A single tyrosine, the only one in the target, sits on a helix near the start of the chain and offers a broad aromatic face among many charged side chains. The target is the N-acetylglucosamine-specific PTS transporter subunit IICBA from Pasteurellaceae, or possibly one domain of it.

Target sequence: MFFSKKESETISPYLKEQAKNLLDAVGGKENLTGINACITRLRLDIADFSKVNHQKLVDLGSKGNVRVGENQLQIILGKSADKIAQIMKTL

The starting binder was a nanobody of 121 residues: QVQLQESGGGLVQPGGSLRLSCAASGFTFSSYLMSWVRQAPGEGREWVSSISLRSKYKWYADSVKGRFTIARDNVKNTLYLLMDSLKSDDTAVYYCAKLDLDADDDLRFYWGQGTQVTVSS

The two are predicted to dock like this:
């Protein structure tokens, strides 16, 4: 029987690149006034929604992009959302 | 259950080329980011390249940028790594990897048994 193994150590470089690509997809860090996460969602406060590339977010693994209120975009990513938010703050 | 089977490794001279393949089953291949990672003797695993769900976005470690090309065929459920201009530092076991961002644990990384690439100097 062949089976795949879990490995957490290899994930960190992935998350850094994923965070960079997600930032680009929302217009760069300069387009964000807030970066947070909740459970499985990345919660971004957006200055200019015309810079958000929704199709790129889906191709990067988003399961949904939801506009909440006037200026927040929530990106449904999964349980990595908090780690991605923390990495985005450092970029 | 997730199954990943790498193939296409071998012995090549510096400057040579190889094409790695990864047959995937047990999951909806087209719904996941796919990656290659490698492990040289005595080293930890190093991320090599990733590809988005529909191949629109590809990204590479600096060490392989310009020399390696990642590709996927979502009809055949197959991931590829085209390696050109190989150097001795590329000698490693190469693993096909599936990242599940929505898994029970924080991050779930599935990988196969690997295929050996050896670049003799």
């Amino acid at each position: 029987m062949f089976f795949s193994k879990k490995e957490s150590e290899t994930i960190s470089p992935y998350l850094k690149e994923q965070a960079k690509n997600l930032l680009d997809a929302v217009g760069g860090k300069e387009n964000l006034t807030g970066i947070n996460a909740c459970i499985t969602r990345l919660r971004l406060d957006i200055a200019d929604f015309s810079k958000v590339n929704h199709q790129k977010l889906v191709d990067l693994g988003s399961k949904g992009n939801v506009r909440v209120g006037e200026n927040q975009l929530q990106i449904i990513l999964g349980k990595s959302a908090d780690k991605i938010a923390q990495i985005m703050k450092t970029l | 259950q997730v199954q990943l089977q790498e193939s296409g490794g071998g012995l090549v001279q510096p400057g040579g080329s190889l094409r790695l393949s990864c047959a995937a089953s047990g999951f909806t291949f087209s719904s996941y980011l796919m990656s290659w990672v490698r492990q040289a003797p005595g080293e930890g695993r190093e991320w090599v390249s990733s590809i988005s769900l529909r191949s629109k976005y590809k990204w590479y470690a600096d060490s392989v940028k310009g020399r390696f090309t990642i590709a996927r065929d979502n009809v055949k459920n197959t991931l590829y790594l085209l390696m050109d201009s190989l150097k001795s530092d590329d000698t490693a076991v190469y693993y096909c990897a599936k990242l599940d961002l929505d898994a029970d644990d924080d991050l779930r990384f599935y990988w196969g048994q690997g295929t050996q690439v050896t670049v003799s100097s």

All structures and outcomes here were computed, and none was measured. Numbering runs sequentially along each chain, without an antibody scheme. Each mutant was made from the best design so far, the parent, and compared with it.

## Mutant 1: S52Y

With S52Y in the binder's CDR2, predicted affinity worsened. Neither the starting design nor this mutant could be placed reliably on the target, so no contact explained the cost of trading serine for a bulky ring.

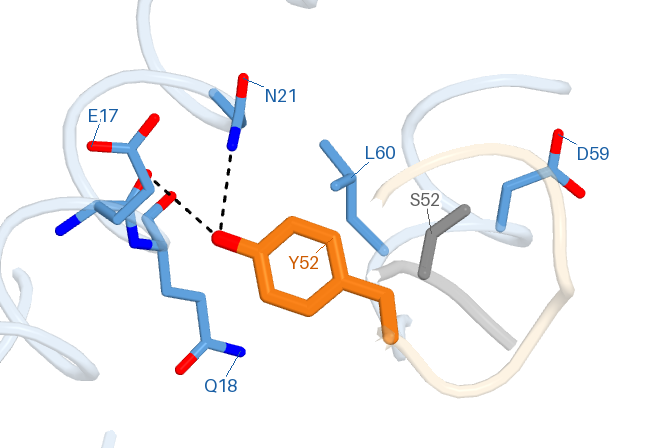
S52Y, with the old side chain gray, the new one orange and target residues E17, Q18, N21, D59 and L60 blue. These views use one predicted model apiece and draw its polar contacts as dashes; the text counts only contacts that most of the models share.

## Mutant 2: R108V

The model suggested that R108V left affinity lower than before. The edit replaced a long, positive CDR3 side chain with a short, branched hydrophobe, but the binding geometry remained uncertain, and so did the cause.

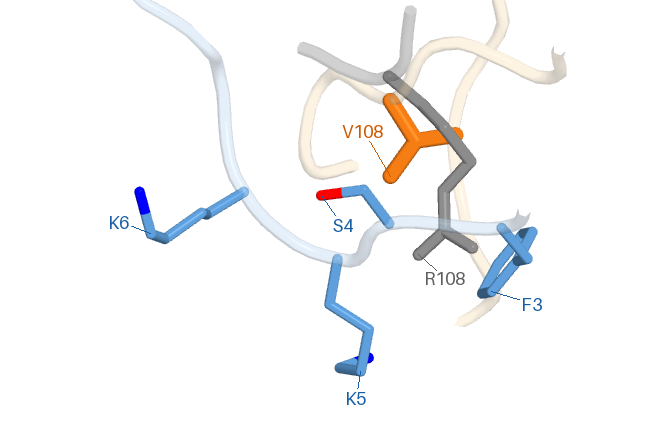
R108V with target residues F3, S4, K5 and K6.

## Mutant 3: W59H

Once W59H was in the sequence, computed affinity was essentially unchanged. Histidine gave CDR2 a smaller, more polar ring, though neither version docked convincingly enough to interpret. The parent kept its tryptophan.

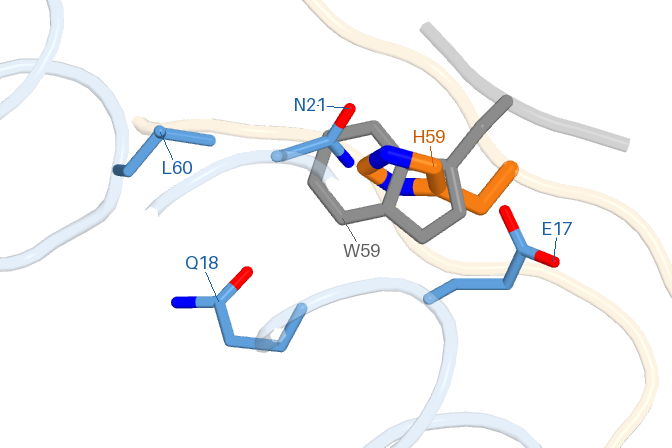
W59H with target residues E17, Q18, N21 and L60.

## Mutant 4: S50P

The predicted grip of the S50P variant neither tightened nor loosened. Proline at this CDR2 position rested against target Y14, whereas the parent had no dependable contacts to compare. The edit was not carried forward.

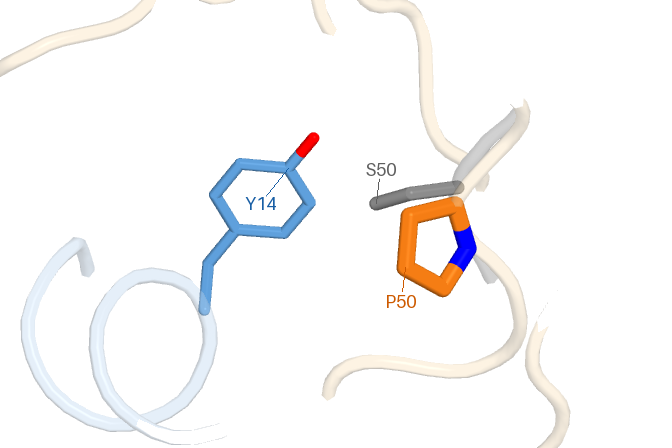
S50P with target residue Y14.

## Mutant 5: S52K

S52K came next, and modelled affinity fell. Again there was no trustworthy pose. Lysine and tyrosine are both much larger than serine, which hinted that size mattered at this CDR2 position.

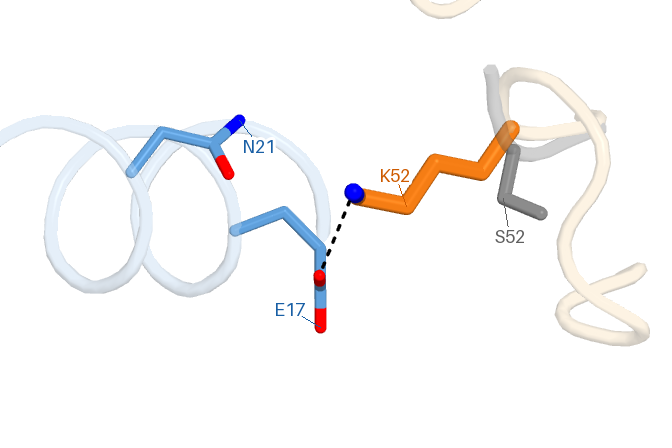
S52K, with the old binder laid onto the new pose, beside target residues E17 and N21.

## Mutant 6: Y57E+F109M

The model put the affinity of Y57E+F109M below the parent's. The pair removed one aromatic ring from CDR2 and another from CDR3. With both changed together and neither complex well defined, the loss could not be assigned to either.

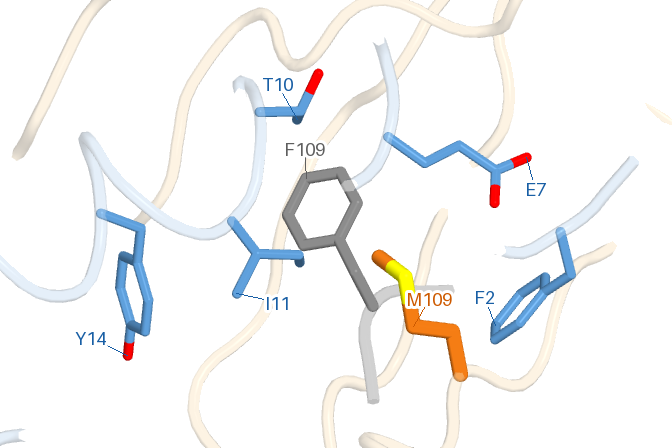
F109M with target residues F2, E7, T10, I11 and Y14.

## Mutant 7: L33I+R54S

Once L33I+R54S was in place, predicted affinity was far higher, and this mutant became the parent. The previously uncertain complex now had a defined pose. In CDR1, I33 lay against target L60, while S54 in CDR2 hydrogen-bonded to target D59 through both backbone and side chain.

A small hydroxyl beside a backbone amide is well suited to holding a carboxylate, and isoleucine against leucine is an ordinary hydrophobic match. This mutant alone could not separate their contributions.

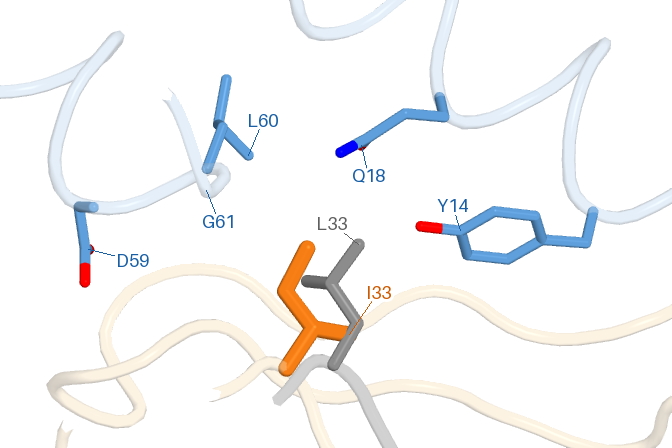
L33I with target residues Y14, Q18, D59, L60 and G61.

## Mutant 8: S52F

The modelled grip of the S52F variant loosened sharply. S52 had nestled against target D59 and hydrogen-bonded to it, and with phenylalanine the binder no longer had a reliable placement. The ring cannot make that bond and probably crowded the loop, consistent with the earlier costs of tyrosine and lysine here.

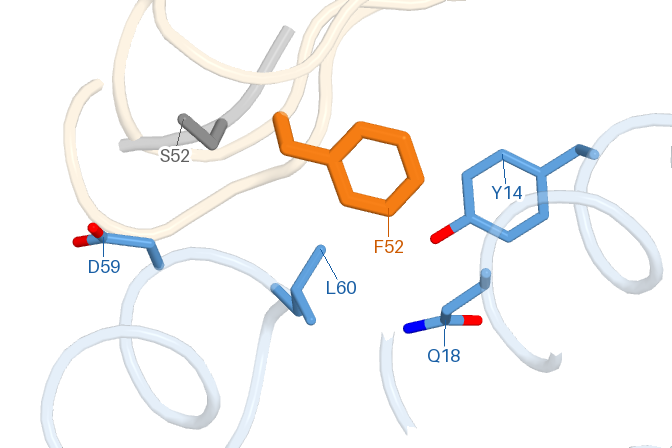
S52F with target residues Y14, Q18, D59 and L60.

## Mutant 9: Y57R+A103E

With Y57R+A103E, predicted affinity worsened greatly. Binder Y57 had lain across target K56, D59 and L60. Arginine kept the L60 contact and formed a salt bridge to target D24, but brought its positive charge close to K56. In CDR3, position 103 only grazed target K79, before and after.

Binder L107 also lost its packing against target L15 and S80. Repulsion and lost packing may have outweighed the salt bridge, though neither edit was tested alone.

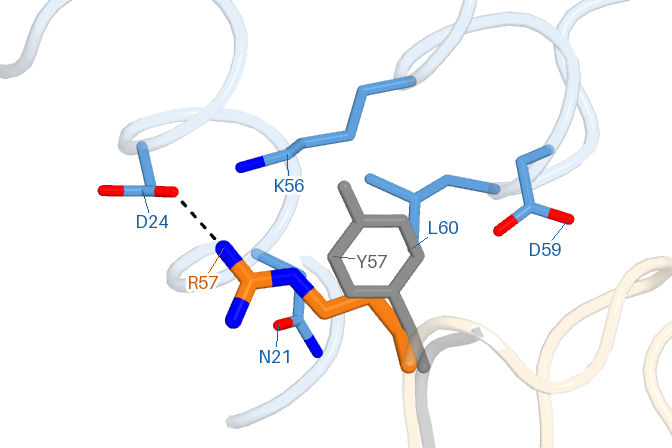
Y57R with target residues N21, D24, K56, D59 and L60.

## Mutant 10: S55G

The model suggested that S55G left affinity higher, and the edit was kept. S55 in CDR2 had made no consistent target contact, and glycine merely brushed target D59. The larger changes lay elsewhere: binder W59 gained contact with target N21, framework K65 formed a salt bridge to target E17, and binder Y57 left target L60.

Glycine allows backbone angles that other residues disfavor, so it may have let the loop settle differently.

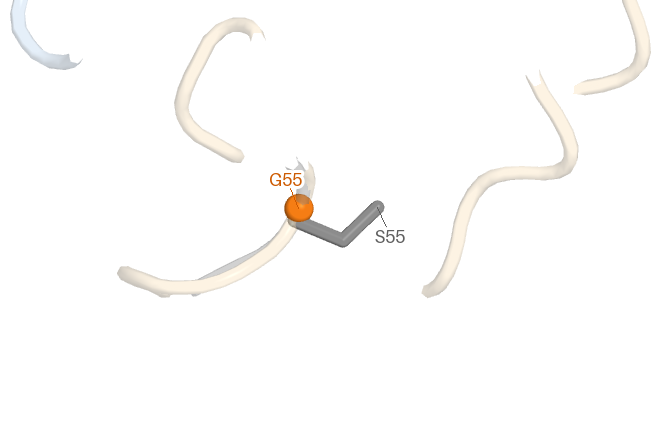
S55G, with no target residue near enough to be drawn.

## Mutant 11: S54N

Once S54N was introduced, computed affinity was lower. Like serine, asparagine made both backbone and side-chain hydrogen bonds to target D59, and it added some packing there. The contacts therefore did not explain the loss, though the larger amide may have fitted the turn less comfortably.

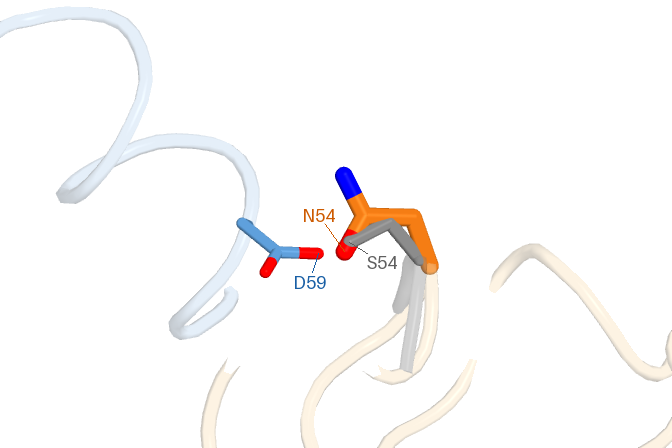
S54N with target residue D59.

## Mutant 12: I33L

The predicted grip of the I33L variant stayed about the same, and the parent retained isoleucine. Leucine preserved the contact with target L60 and also reached G61. Either hydrophobic isomer seemed to serve, which pointed to R54S as the likelier source of the gain in mutant 7.

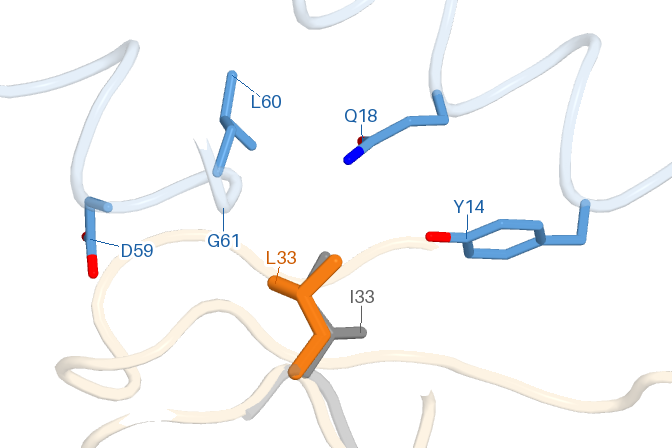
I33L with target residues Y14, Q18, D59, L60 and G61.

## Mutant 13: D106R

With D106R in CDR3, predicted affinity improved, giving a new parent. Aspartate had only skimmed target M1, whereas arginine lay along target K79, despite their like charges. Its neighbors engaged too: binder L101 met target G78, binder D104 gained a backbone hydrogen bond to K79, and binder D105 settled against target T40.

Arginine and lysine both have long aliphatic stems that can pack together. That contact and the better-seated loop plausibly outweighed the repulsion.

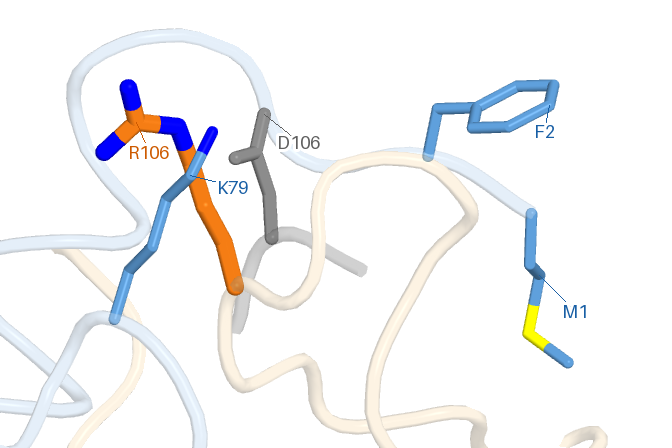
D106R with target residues M1, F2 and K79.

## Mutant 14: D105N

According to the model, D105N left affinity about where it was, and it was not adopted. Both residues touched target T40 and made a main-chain hydrogen bond with the backbone of target K79, an interaction that needs no side-chain charge. Binder Y57 regained target L60 without evident benefit.

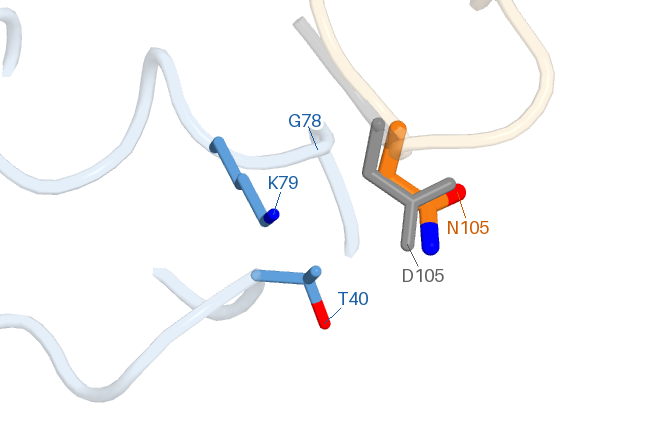
D105N with target residues T40, G78 and K79.

## Mutant 15: D104S

Once D104S was in the sequence, expected affinity was lower. The backbone hydrogen bond from D104 to target K79 gave way to a glancing contact. Binder L101 also left target G78, and binder D105 lost both target T40 and its bond with K79. Aspartate probably helped hold this stretch of CDR3 in shape, perhaps aided by attraction to the lysine.

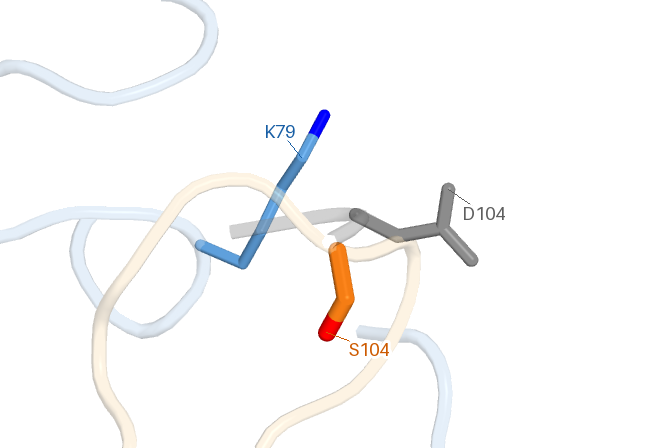
D104S with target residue K79.

## Mutant 16: D105E

The computed grip of the D105E variant neither tightened nor loosened, so the parent stood. The longer glutamate kept the same packing against target T40 and the same backbone bond with target K79. Together with D105N, this suggested that the main chain mattered more here than exact length or charge.

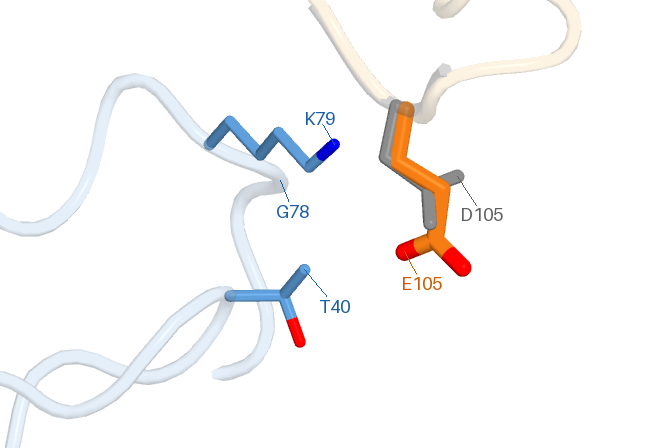
D105E with target residues T40, G78 and K79.

## Mutant 17: S54Y+R106D

With S54Y+R106D, predicted affinity dropped steeply. Tyrosine leaned on target D59 and kept the backbone hydrogen bond, but lost the one from serine's side chain. Aspartate at 106 gave up target K79 and found no steady partner.

Binder W59, L101 and D105 lost contact with target N21, G78 and T40, respectively, although binder Y57 regained target L60. Both loops were disturbed, so each edit may have contributed.

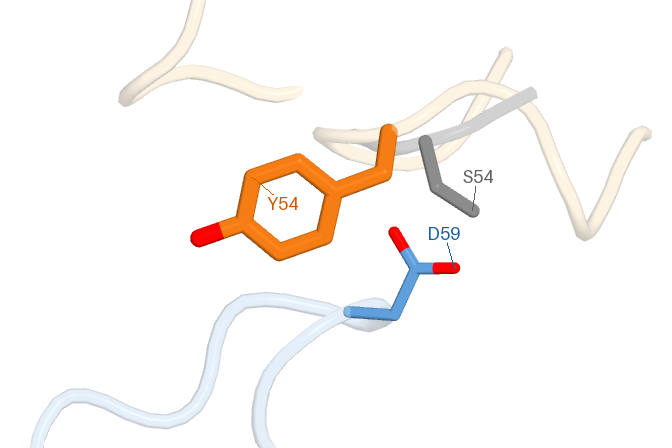
S54Y with target residue D59.

## Mutant 18: S54R

The model suggested that S54R left affinity lower than the parent's. Arginine kept the backbone hydrogen bond to target D59 and replaced serine's side-chain bond with packing and a salt bridge. Since asparagine had also lost ground, as had the mutant carrying tyrosine, a compact fit seemed more valuable here than complementary charge.

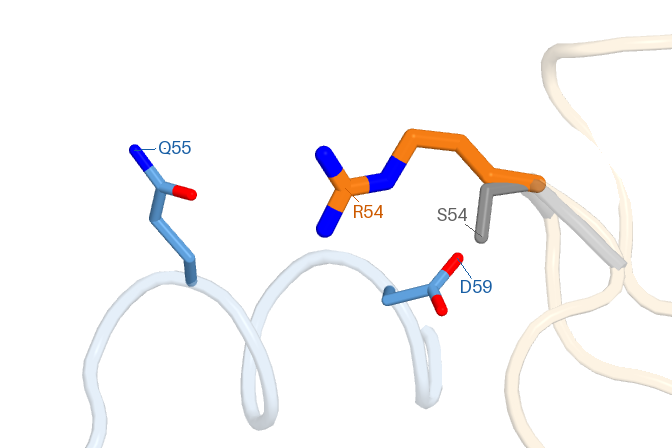
S54R with target residues Q55 and D59.

## The final design

The best design overall was mutant 13, which carried L33I+R54S+S55G+D106R: QVQLQESGGGLVQPGGSLRLSCAASGFTFSSYIMSWVRQAPGEGREWVSSISLSGKYKWYADSVKGRFTIARDNVKNTLYLLMDSLKSDDTAVYYCAKLDLDADDRLRFYWGQGTQVTVSS

It was predicted to bind far better than the start, with a confidently modelled interface.

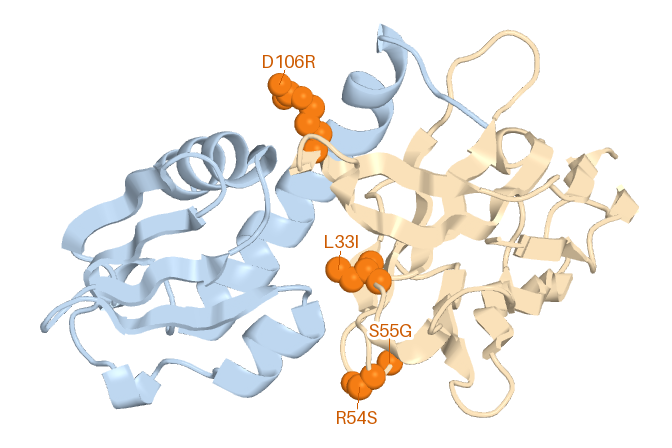
The whole final complex, with the target pale blue, the binder pale orange and side chains that differ from the start as orange spheres.

## What this target wants

The predictions favored a compact CDR2 around target D59, which was held by binder S52, S54 and the backbone of L53. Serine was preferred at 52 and 54, and glycine at 55. Next door, target L60 accepted either isoleucine or leucine at binder position 33.

Target Y14 was surrounded by binder W47, S50, W59, L99 and F109, a largely aromatic and hydrophobic surface. Its requirements were less certain, because the edits there all preceded a reliable pose. Around target K79, the predictions favored aspartate at binder position 104 and arginine over aspartate at 106, while 105 tolerated aspartate, asparagine or glutamate.

They argued against larger side chains at binder positions 52 and 54, against serine at 104 and, more tentatively, against replacing Y57, which was changed only in pairs. Charge matching alone was a poor guide: mutants that placed an arginine against target D24 or D59 lost predicted affinity, while an arginine packed beside target K79 raised it.